The target is U6 snRNA-associated Sm-like protein LSm8, from Amniota.

Target sequence: MTKCFLNEISGTVAVITSDGRMIVGTLKGFDQTINLILDESHERVFSSSQGVEQVVLGLYIVRGDNVAVIGEIDEETDSALDLGNIRAEPLNSVVH

Starting minibinder: GKYLKEYKEIVEKIKKEIFKNGGISIDKKPEYLANIPLTPPGASKEQKRAVGLMIDLIRLILLSKNKKFIKRYMKLFEEAAEEYEKLLNQ

Folding the sequences together gives this model.
């Protein structure tokens, strides 16, 4: 991940943390160690029992040492998704 | 283990759709997102972290349309899969 990539992103980003969280928000700034300032942010929690939960974080700083991946989210795709109706399958070899 | 094969197969299917079949229409993306299996129970802390990264990268691929960025996420997926495979061989 490089500063060149971060300069190419405007708008909505998804940050995958080293502890496996997906945090979505507007990238407002970053520094040399890739500490990220996210605005209007939330965590997305996938489960098999309910739709994707969006846990509101608001203005949130992700420390650079906890950043695993930074990606751009396509706003048209994201706005069209009905996250409340997406239920992830558990990893299981059982044939139903 | 078997989780690795399933995640790789999912990524190969997505790769074919995006690069050979003209993309995945937005109305199909919820099904793809739902079909990504969750982190397996009983895996070690390090194994759970590697699988979680693979899962999140597949999600990011599906949430993106920019093919340049998607190629980058797929390369990162392969690196995460190699890390998981190394953990399985310890």
């Amino acid at each position: 991940m490089t500063k060149c990539f971060l300069n190419e992103i405007s708008g909505t980003v998804a940050v995958i943390t080293s502890d496996g969280r997906m945090i979505v928000g507007t990238l407002k700034g970053f520094d040399q160690t890739i500490n990220l300032i996210l605005d209007e942010s939330h965590e997305r929690v996938f489960s098999s029992s309910q739709g994707v939960e969006q846990v509101v974080l608001g203005l949130y700083i992700v420390r650079g040492d906890n950043v695993a991946v930074i990606g751009e989210i396509d706003e048209e795709t994201d706005s069209a998704l009905d996250l409340g109706n997406i239920r992830a399958e558990p990893l299981n070899s059982v044939v139903h | 283990g078997k989780y690795l094969k399933e995640y790789k197969e999912i990524v190969e299917k997505i790769k074919k759709e995006i690069f050979k079949n003209g993309g995945i229409s937005i109305d199909k993306k919820p099904e793809y997102l739902a079909n990504i299996p969750l982190t397996p129970p009983g895996a070690s802390k390090e194994q759970k972290r590697a699988v979680g990264l693979m899962i999140d990268l597949i999600r990011l691929i599906l949430l993106s349309k920019n093919k340049k960025f998607i190629k980058r996420y797929m390369k990162l997926f392969e690196e995460a899969a190699e890390e998981y495979e190394k953990l399985l061989n310890q």

Every structure and effect described here comes from a prediction model, and no binding was measured.

## Variant 1

The binder's P30, in helix 2, rests against target L81 and I86. What does P30->K do?

Result: The substitution is favored by the calculation and enters the parent sequence. K30 keeps the L81 contact but loses I86. Proline strains a helix, so lysine may help mainly by steadying helix 2.

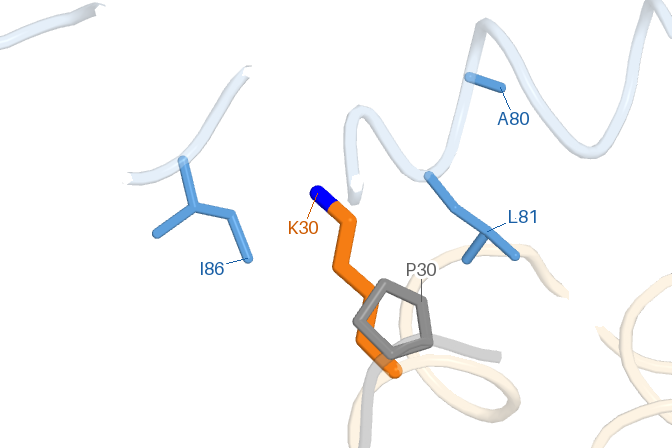
P30->K near target A80, L81 and I86, with the old side chain gray, the new one orange and target residues blue. Each close-up shows one of several predicted models, with close polar atoms joined by dashes; some don't hold up in repeat predictions, and the text doesn't count them.

## Variant 2

Binder I26 touches target T77 and A80, K29 touches target T77, L60 covers target G71, and K68 pairs with target E8. How do I26->Y, K29->L, L60->D and K68->N fare together?

Result: They are expected to reduce affinity sharply. The model cannot place this binder reliably, so its contacts are unknown. Burying a charge at binder position 60 is one plausible cause.

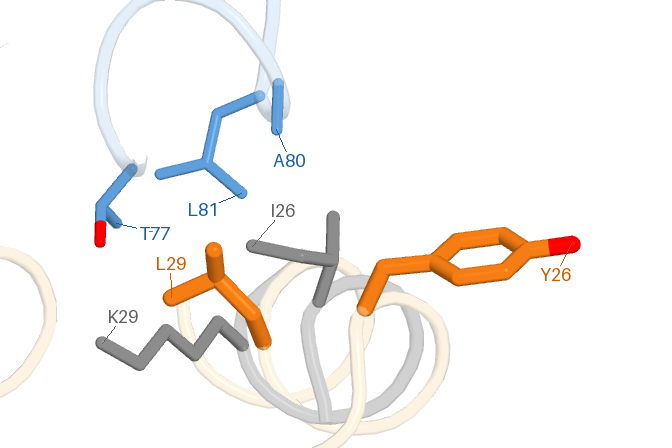
I26->Y and K29->L, laid onto the parent's pose, with target T77, A80 and L81.

## Variant 3

In binder helix 2, L33 leans on target L81. Does L33->M matter?

Result: It is predicted to be harmless, but is not kept. M33 reaches target L83 and I86 instead, apparently trading one hydrophobic contact for a comparable one.

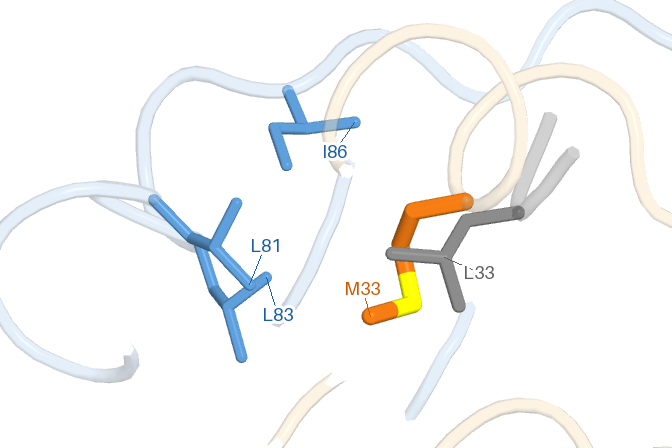
L33->M with target L81, L83 and I86.

## Variant 4

Binder K30 meets target L81, while in helix 3, D56 meets target I16 and M22, and L57 meets target V69. What follows from K30->Y, D56->E and L57->F?

Result: The calculation disfavors the set. The binder shifts: Y30 moves to target D82, N85 and I86, E56 loses M22, and F57 only grazes V69. The larger helix 3 side chains may fit poorly against the target's strands.

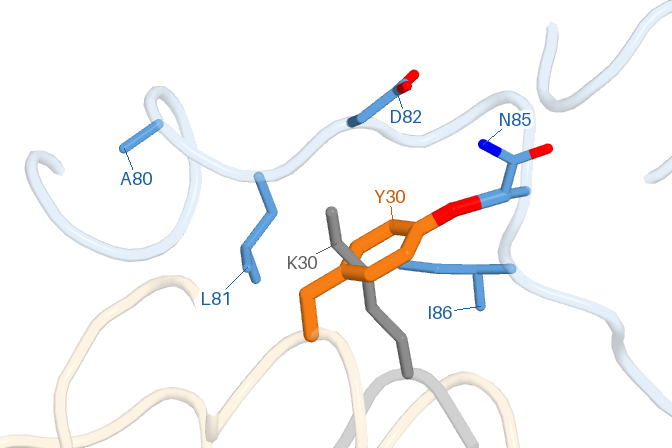
K30->Y with target L81, D82, N85 and I86.

## Variant 5

Binder D56 lies against target I16 and M22, R59 against target F46, and F69, in helix 4, against target F5, E8 and E72. What about D56->N, R59->I and F69->H?

Result: This combination is expected to enhance affinity and becomes the parent sequence. N56 adds a hydrogen bond to the target's G20 backbone, I59 touches both M22 and F46, and H69 keeps F5 and E72. Removing charges from a hydrophobic patch probably helps, though no substitution is isolated.

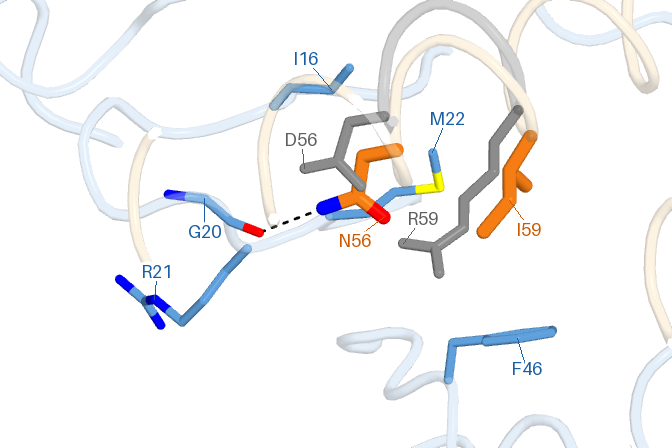
D56->N and R59->I with target I16, G20, M22 and F46.

## Variant 6

Binder E6 lies outside the interface. K30 contacts target L81 and I86, I59 target M22 and F46, and H69 target F5 and E72. What is the effect of E6->M, K30->I, I59->Q and H69->F?

Result: Together they are predicted to be harmful. I30 loses target I86 and Q59 loses M22, while F69 keeps the same partners and M6 gains none. Polar glutamine may suit the hydrophobic patch less well than isoleucine.

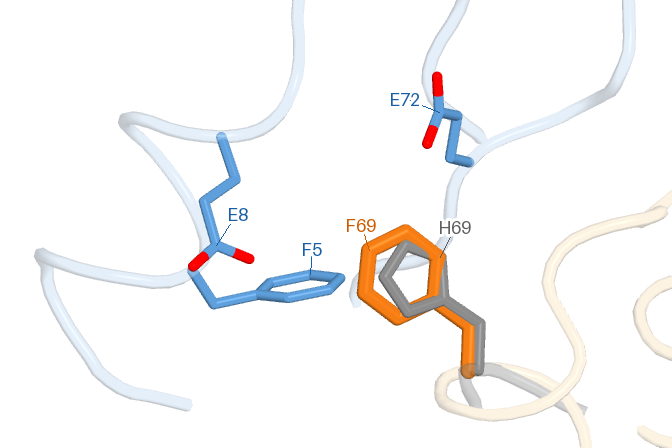
H69->F with target F5, E8 and E72.

## Variant 7

Binder K29 touches target T77, and K30 target L81 and I86. R72 touches target F5 and hydrogen-bonds to the I70 backbone. How do K29->A, K30->R and R72->K compare?

Result: Predicted affinity is about unchanged, and the parent sequence stays. R30 hydrogen-bonds to the backbone of target L81, D82 and N85, but A29 only brushes L81 and K72 loses its partners. Gains and losses may cancel.

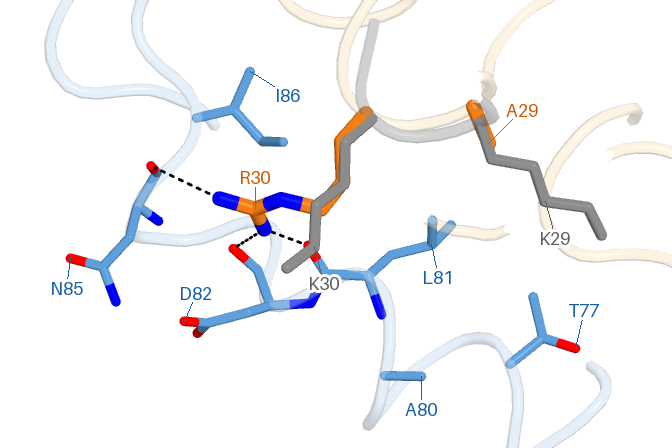
K29->A and K30->R with target T77, L81, D82 and N85.

## Variant 8

Binder L60 and Y73 both cover target G71, and Y73 hydrogen-bonds to the target's E72 backbone. K29 meets target T77, and L76 target V69. What happens with K29->H, L60->F, Y73->M and L76->F?

Result: The variant is strongly disfavored by the calculation. F60 spreads across target A14, I16, M22, V69, I70, G71 and I73, while M73 touches only V69 and loses the hydrogen bond. H29 adds L81, and F76 keeps V69. The ring at 60 may crowd the strands, and the lost bond may also matter.

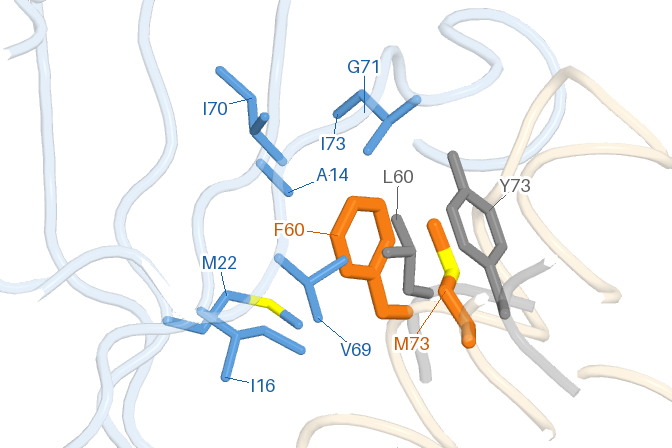
L60->F and Y73->M with target A14, I16, V69 and G71.

## Variant 9

Binder N56 sits against target I16 and M22 and hydrogen-bonds to the G20 backbone. What does N56->I do alone?

Result: A large drop in affinity is expected. I56 touches target I16, F46 and L91, but loses M22 and cannot bond to G20 through its side chain. The site seems to need a compact polar group that can donate a hydrogen bond.

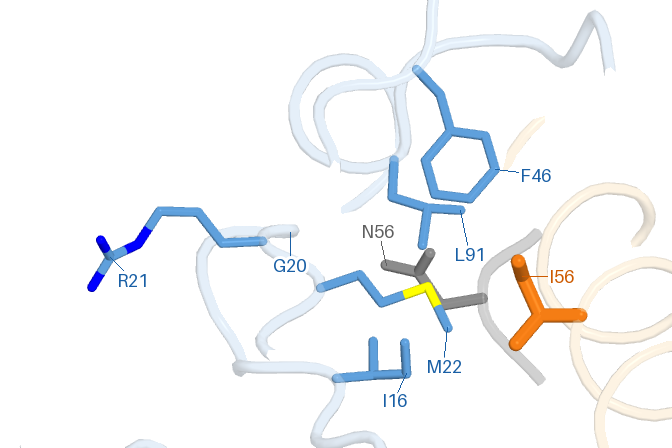
N56->I with target I16, G20, M22, F46 and L91.

## Variant 10

Binder L60 and Y73 cover target G71, with Y73 bonded to the E72 backbone. L63 touches target I73 and D78 and bonds to D74, backbone to backbone. How do L60->Y, L63->V and Y73->F fare?

Result: They are predicted to be very harmful. Y60 makes broad contact and hydrogen-bonds to the backbone of target A14 and G71, and V63 keeps leucine's contacts. F73, lacking the hydroxyl, loses the E72 bond and moves to V69. As in variant 8, crowding at 60 and the loss of Y73 cannot be told apart.

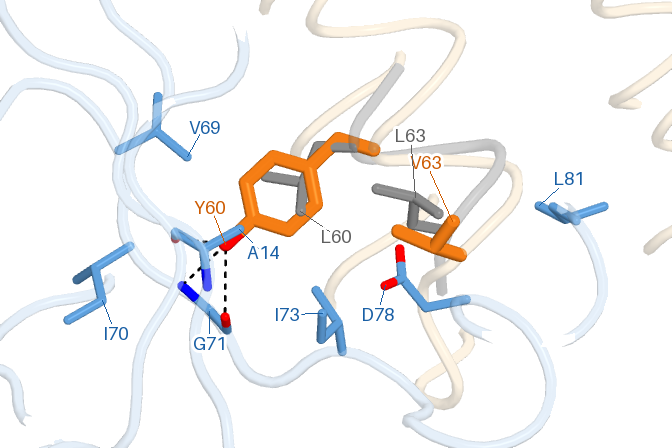
L60->Y and L63->V with target A14, G71, I73 and D78.

## Variant 11

In the binder's loops, L38 touches target F46, S47 and S48, and S64 hydrogen-bonds to target E72. N56 bonds to target G20. What comes of L38->H, N56->W and S64->P?

Result: The calculation heavily disfavors them. The binder moves, with H38 now at target R87 and P64 losing its hydrogen bond. W56 touches many residues and bonds to the target's E89 backbone instead of G20. Its bulk may be what displaces the binder.

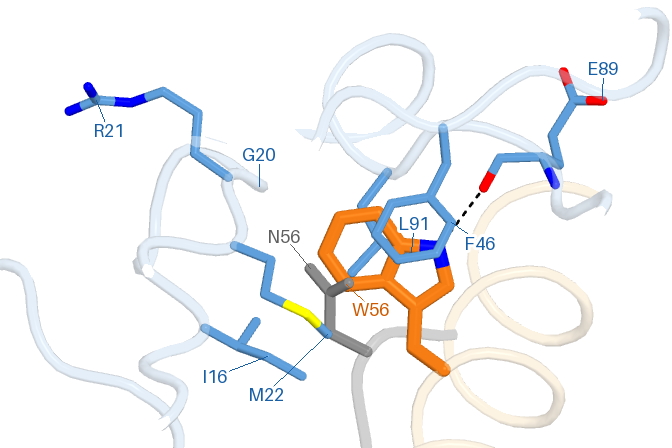
N56->W with target I16, G20, M22, F46 and E89.

## Variant 12

Binder K13, in helix 1, has no lasting contact with the target. Does K13->R change anything?

Result: The swap is predicted to be harmless and is not adopted. R13 also stays clear of the target and keeps the positive charge, which likely explains the indifference.

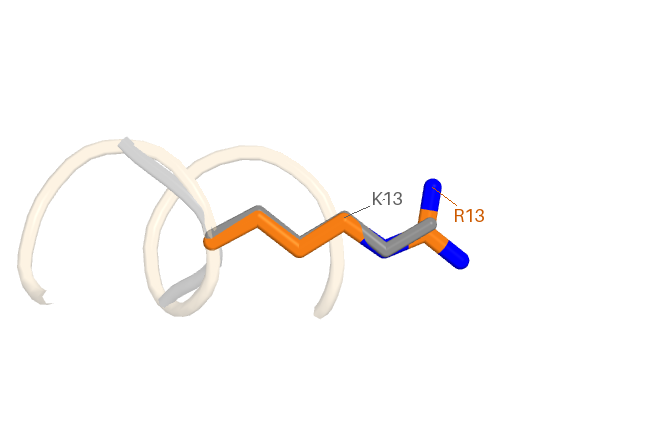
K13->R, with no target residue near enough to draw.

## Variant 13

Binder L38 touches target F46, S47 and S48, and L53, in helix 3, touches target I16. K13 and T39 have no regular partners. What about K13->R, L38->P, T39->E and L53->I?

Result: The calculation favors this variant, and all four substitutions join the parent sequence. P38 keeps only target S48, I53 skims I16, T17, S18 and G20, and R13 and E39 stay free. The contacts do not explain the gain, though proline may stiffen the loop.

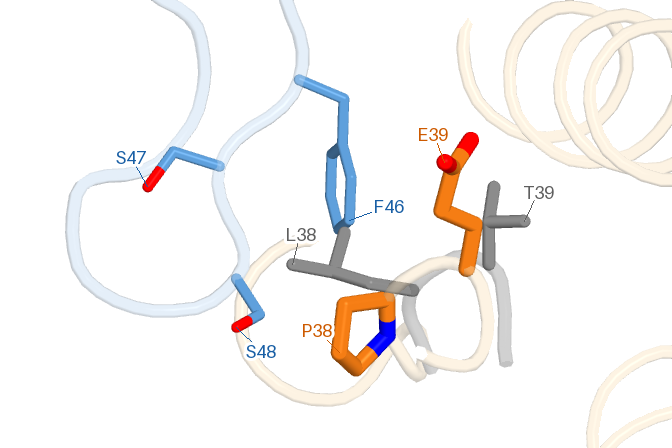
L38->P and T39->E with target F46, S47 and S48.

## Variant 14

Binder K30 touches target L81, I36 touches target F46, and A34 has no consistent partner. Do K30->E, A34->R and I36->V make a difference?

Result: Little change in affinity is expected, so the parent sequence stands. E30 keeps target L81 and hydrogen-bonds to the D82 backbone, V36 keeps F46, and R34 stays free. Charge seems to matter little at binder position 30.

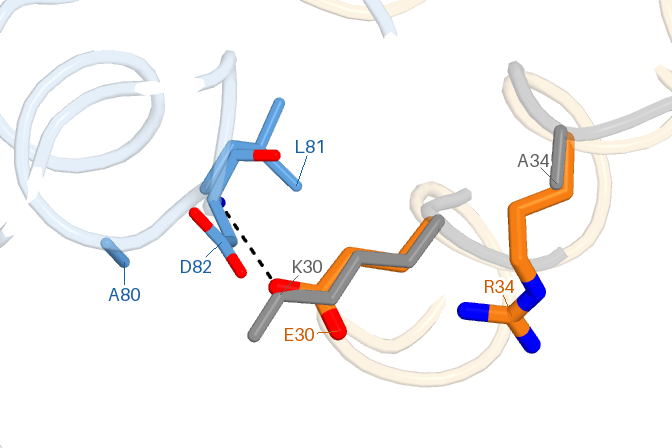
K30->E and A34->R with target A80, L81 and D82.

## Variant 15

In binder helix 4, L76 rests on target V69. What does L76->I do?

Result: The calculation is indifferent, and leucine stays. I76 still meets target V69, suggesting that this hydrophobic contact tolerates a change of shape.

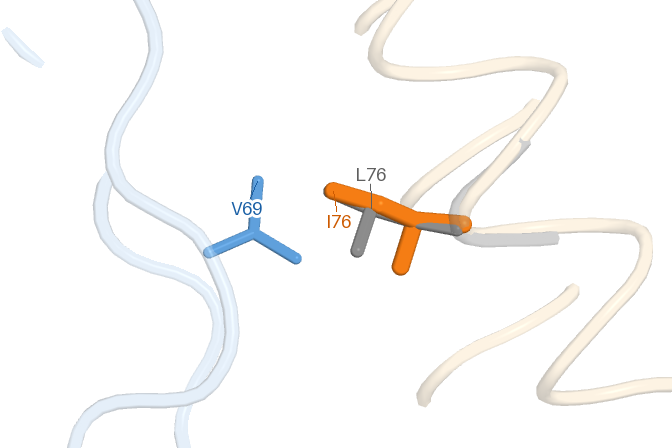
L76->I with target V69.

## Variant 16

Binder I26 touches target T77, A80 and L81, R49 target D19, and L76 target V69, while I53 skims target I16 through G20. What follows from I26->M, R49->H, I53->D and L76->F?

Result: Affinity is expected to fall steeply. M26 and F76 keep their partners, H49 adds a hydrogen bond to the target's S18 backbone, and D53 grazes I16 and G20. The contacts change little, but an acid beside hydrophobic I16 may be costly, as may losing arginine near D19.

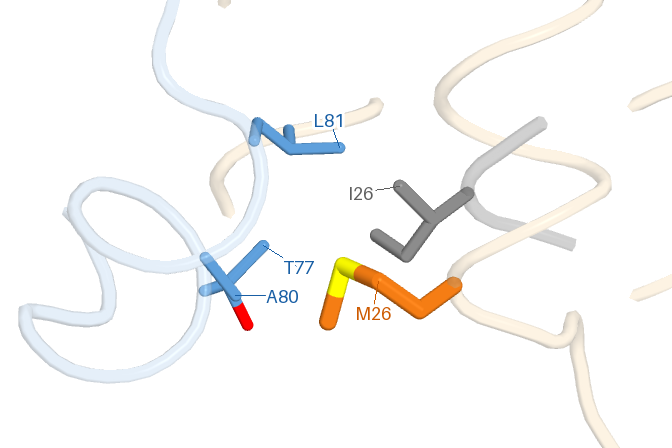
I26->M with target T77, A80 and L81.

## Variant 17

Binder K29 meets target T77, P38 target S48, and L57 target I16 and V69. How do K29->M, P38->L and L57->Y compare?

Result: The trio is disfavored by the calculation. Each keeps its partners and M29 adds target L81, but binder K65 loses its salt bridge to target D74, and R72 its bond to target I70. A ring at 57, as in variant 4, or a looser loop could be responsible.

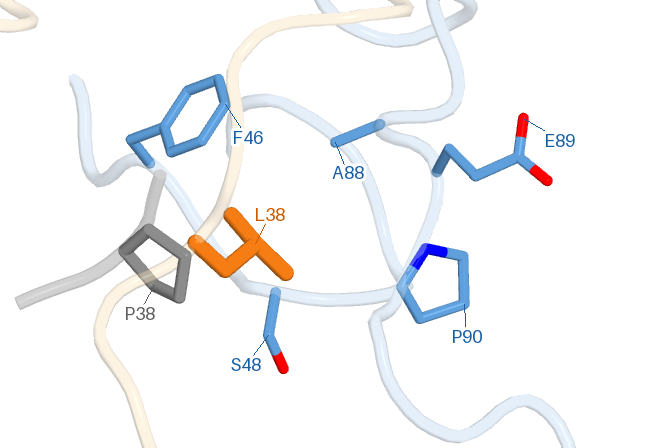
P38->L with target F46, S48 and A88.

## Variant 18

Binder I10 and K16, in helix 1, lie outside the interface, and L76 touches target V69. What is the effect of I10->Q, K16->E and L76->F?

Result: They are predicted to be harmless and are not carried forward. Q10 and E16 stay off the target, and F76 keeps target V69. This suggests that F76 did not drive the losses in variants 8 and 16.

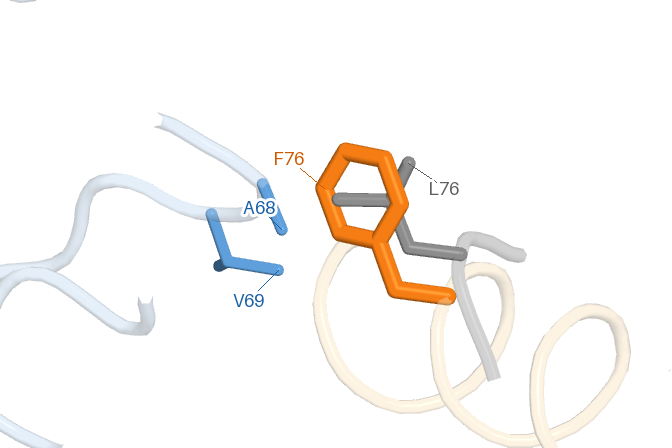
L76->F with target A68 and V69.

## Variant 19

Binder K29 lies against target T77. Does K29->V matter?

Result: No real change in affinity is expected, and lysine stays. V29 touches target L81 instead, and binder K65 loses its salt bridge to target D74. Neither original contact appears essential.

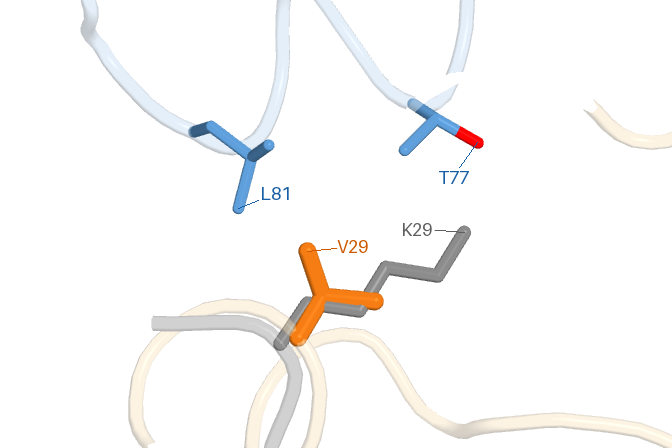
K29->V with target T77 and L81.

## What the target wants

The best design is variant 13, which the calculation favors far above the start, with a confidently modelled interface. It carries K13->R, P30->K, L38->P, T39->E, L53->I, D56->N, R59->I and F69->H.

Final sequence: GKYLKEYKEIVERIKKEIFKNGGISIDKKKEYLANIPPEPPGASKEQKRAVGIMINLIILILLSKNKKHIKRYMKLFEEAAEEYEKLLNQ

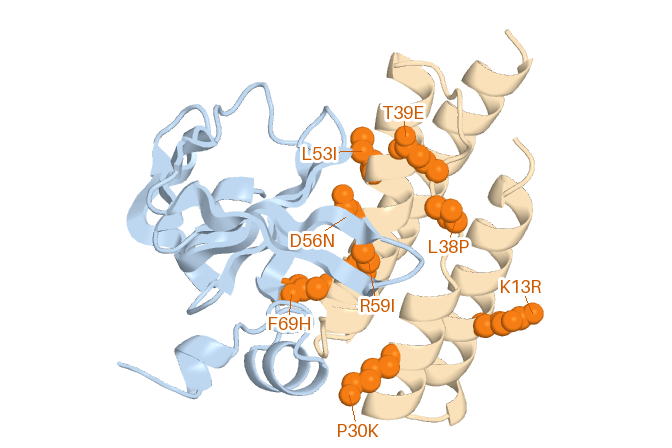
The final complex, with the target pale blue, the binder pale orange and side chains that differ from the start as orange spheres.

The predictions favor a binder whose helix 3 covers the target's strands with medium-sized aliphatic side chains: L57 on target I16 and V69, I59 on target M22 and F46, and L60 over target G71. Among them, the clearest preference is for asparagine at binder position 56, bonded to the target's G20 backbone. Binder L63 and Y73 add hydrogen bonds to the backbone of target D74 and E72, and H69 bonds to E72 as well.

At the edges, the predictions are more permissive. Binder helix 2 rests on target T77, A80 and L81 and accepts several side chains at 29, 30 and 33, although lysine is favored over proline at 30. Binder position 76 accepts leucine, isoleucine or phenylalanine against target V69.

The calculation argues against large hydrophobic residues at binder position 56. It also disfavors variants with rings at 57 or 60, aspartate at 53 or 60, or a replacement for Y73, though these were only tried alongside other substitutions. Throughout the core, it favors a close fit that preserves the backbone hydrogen bonds over extra contact from bulkier side chains.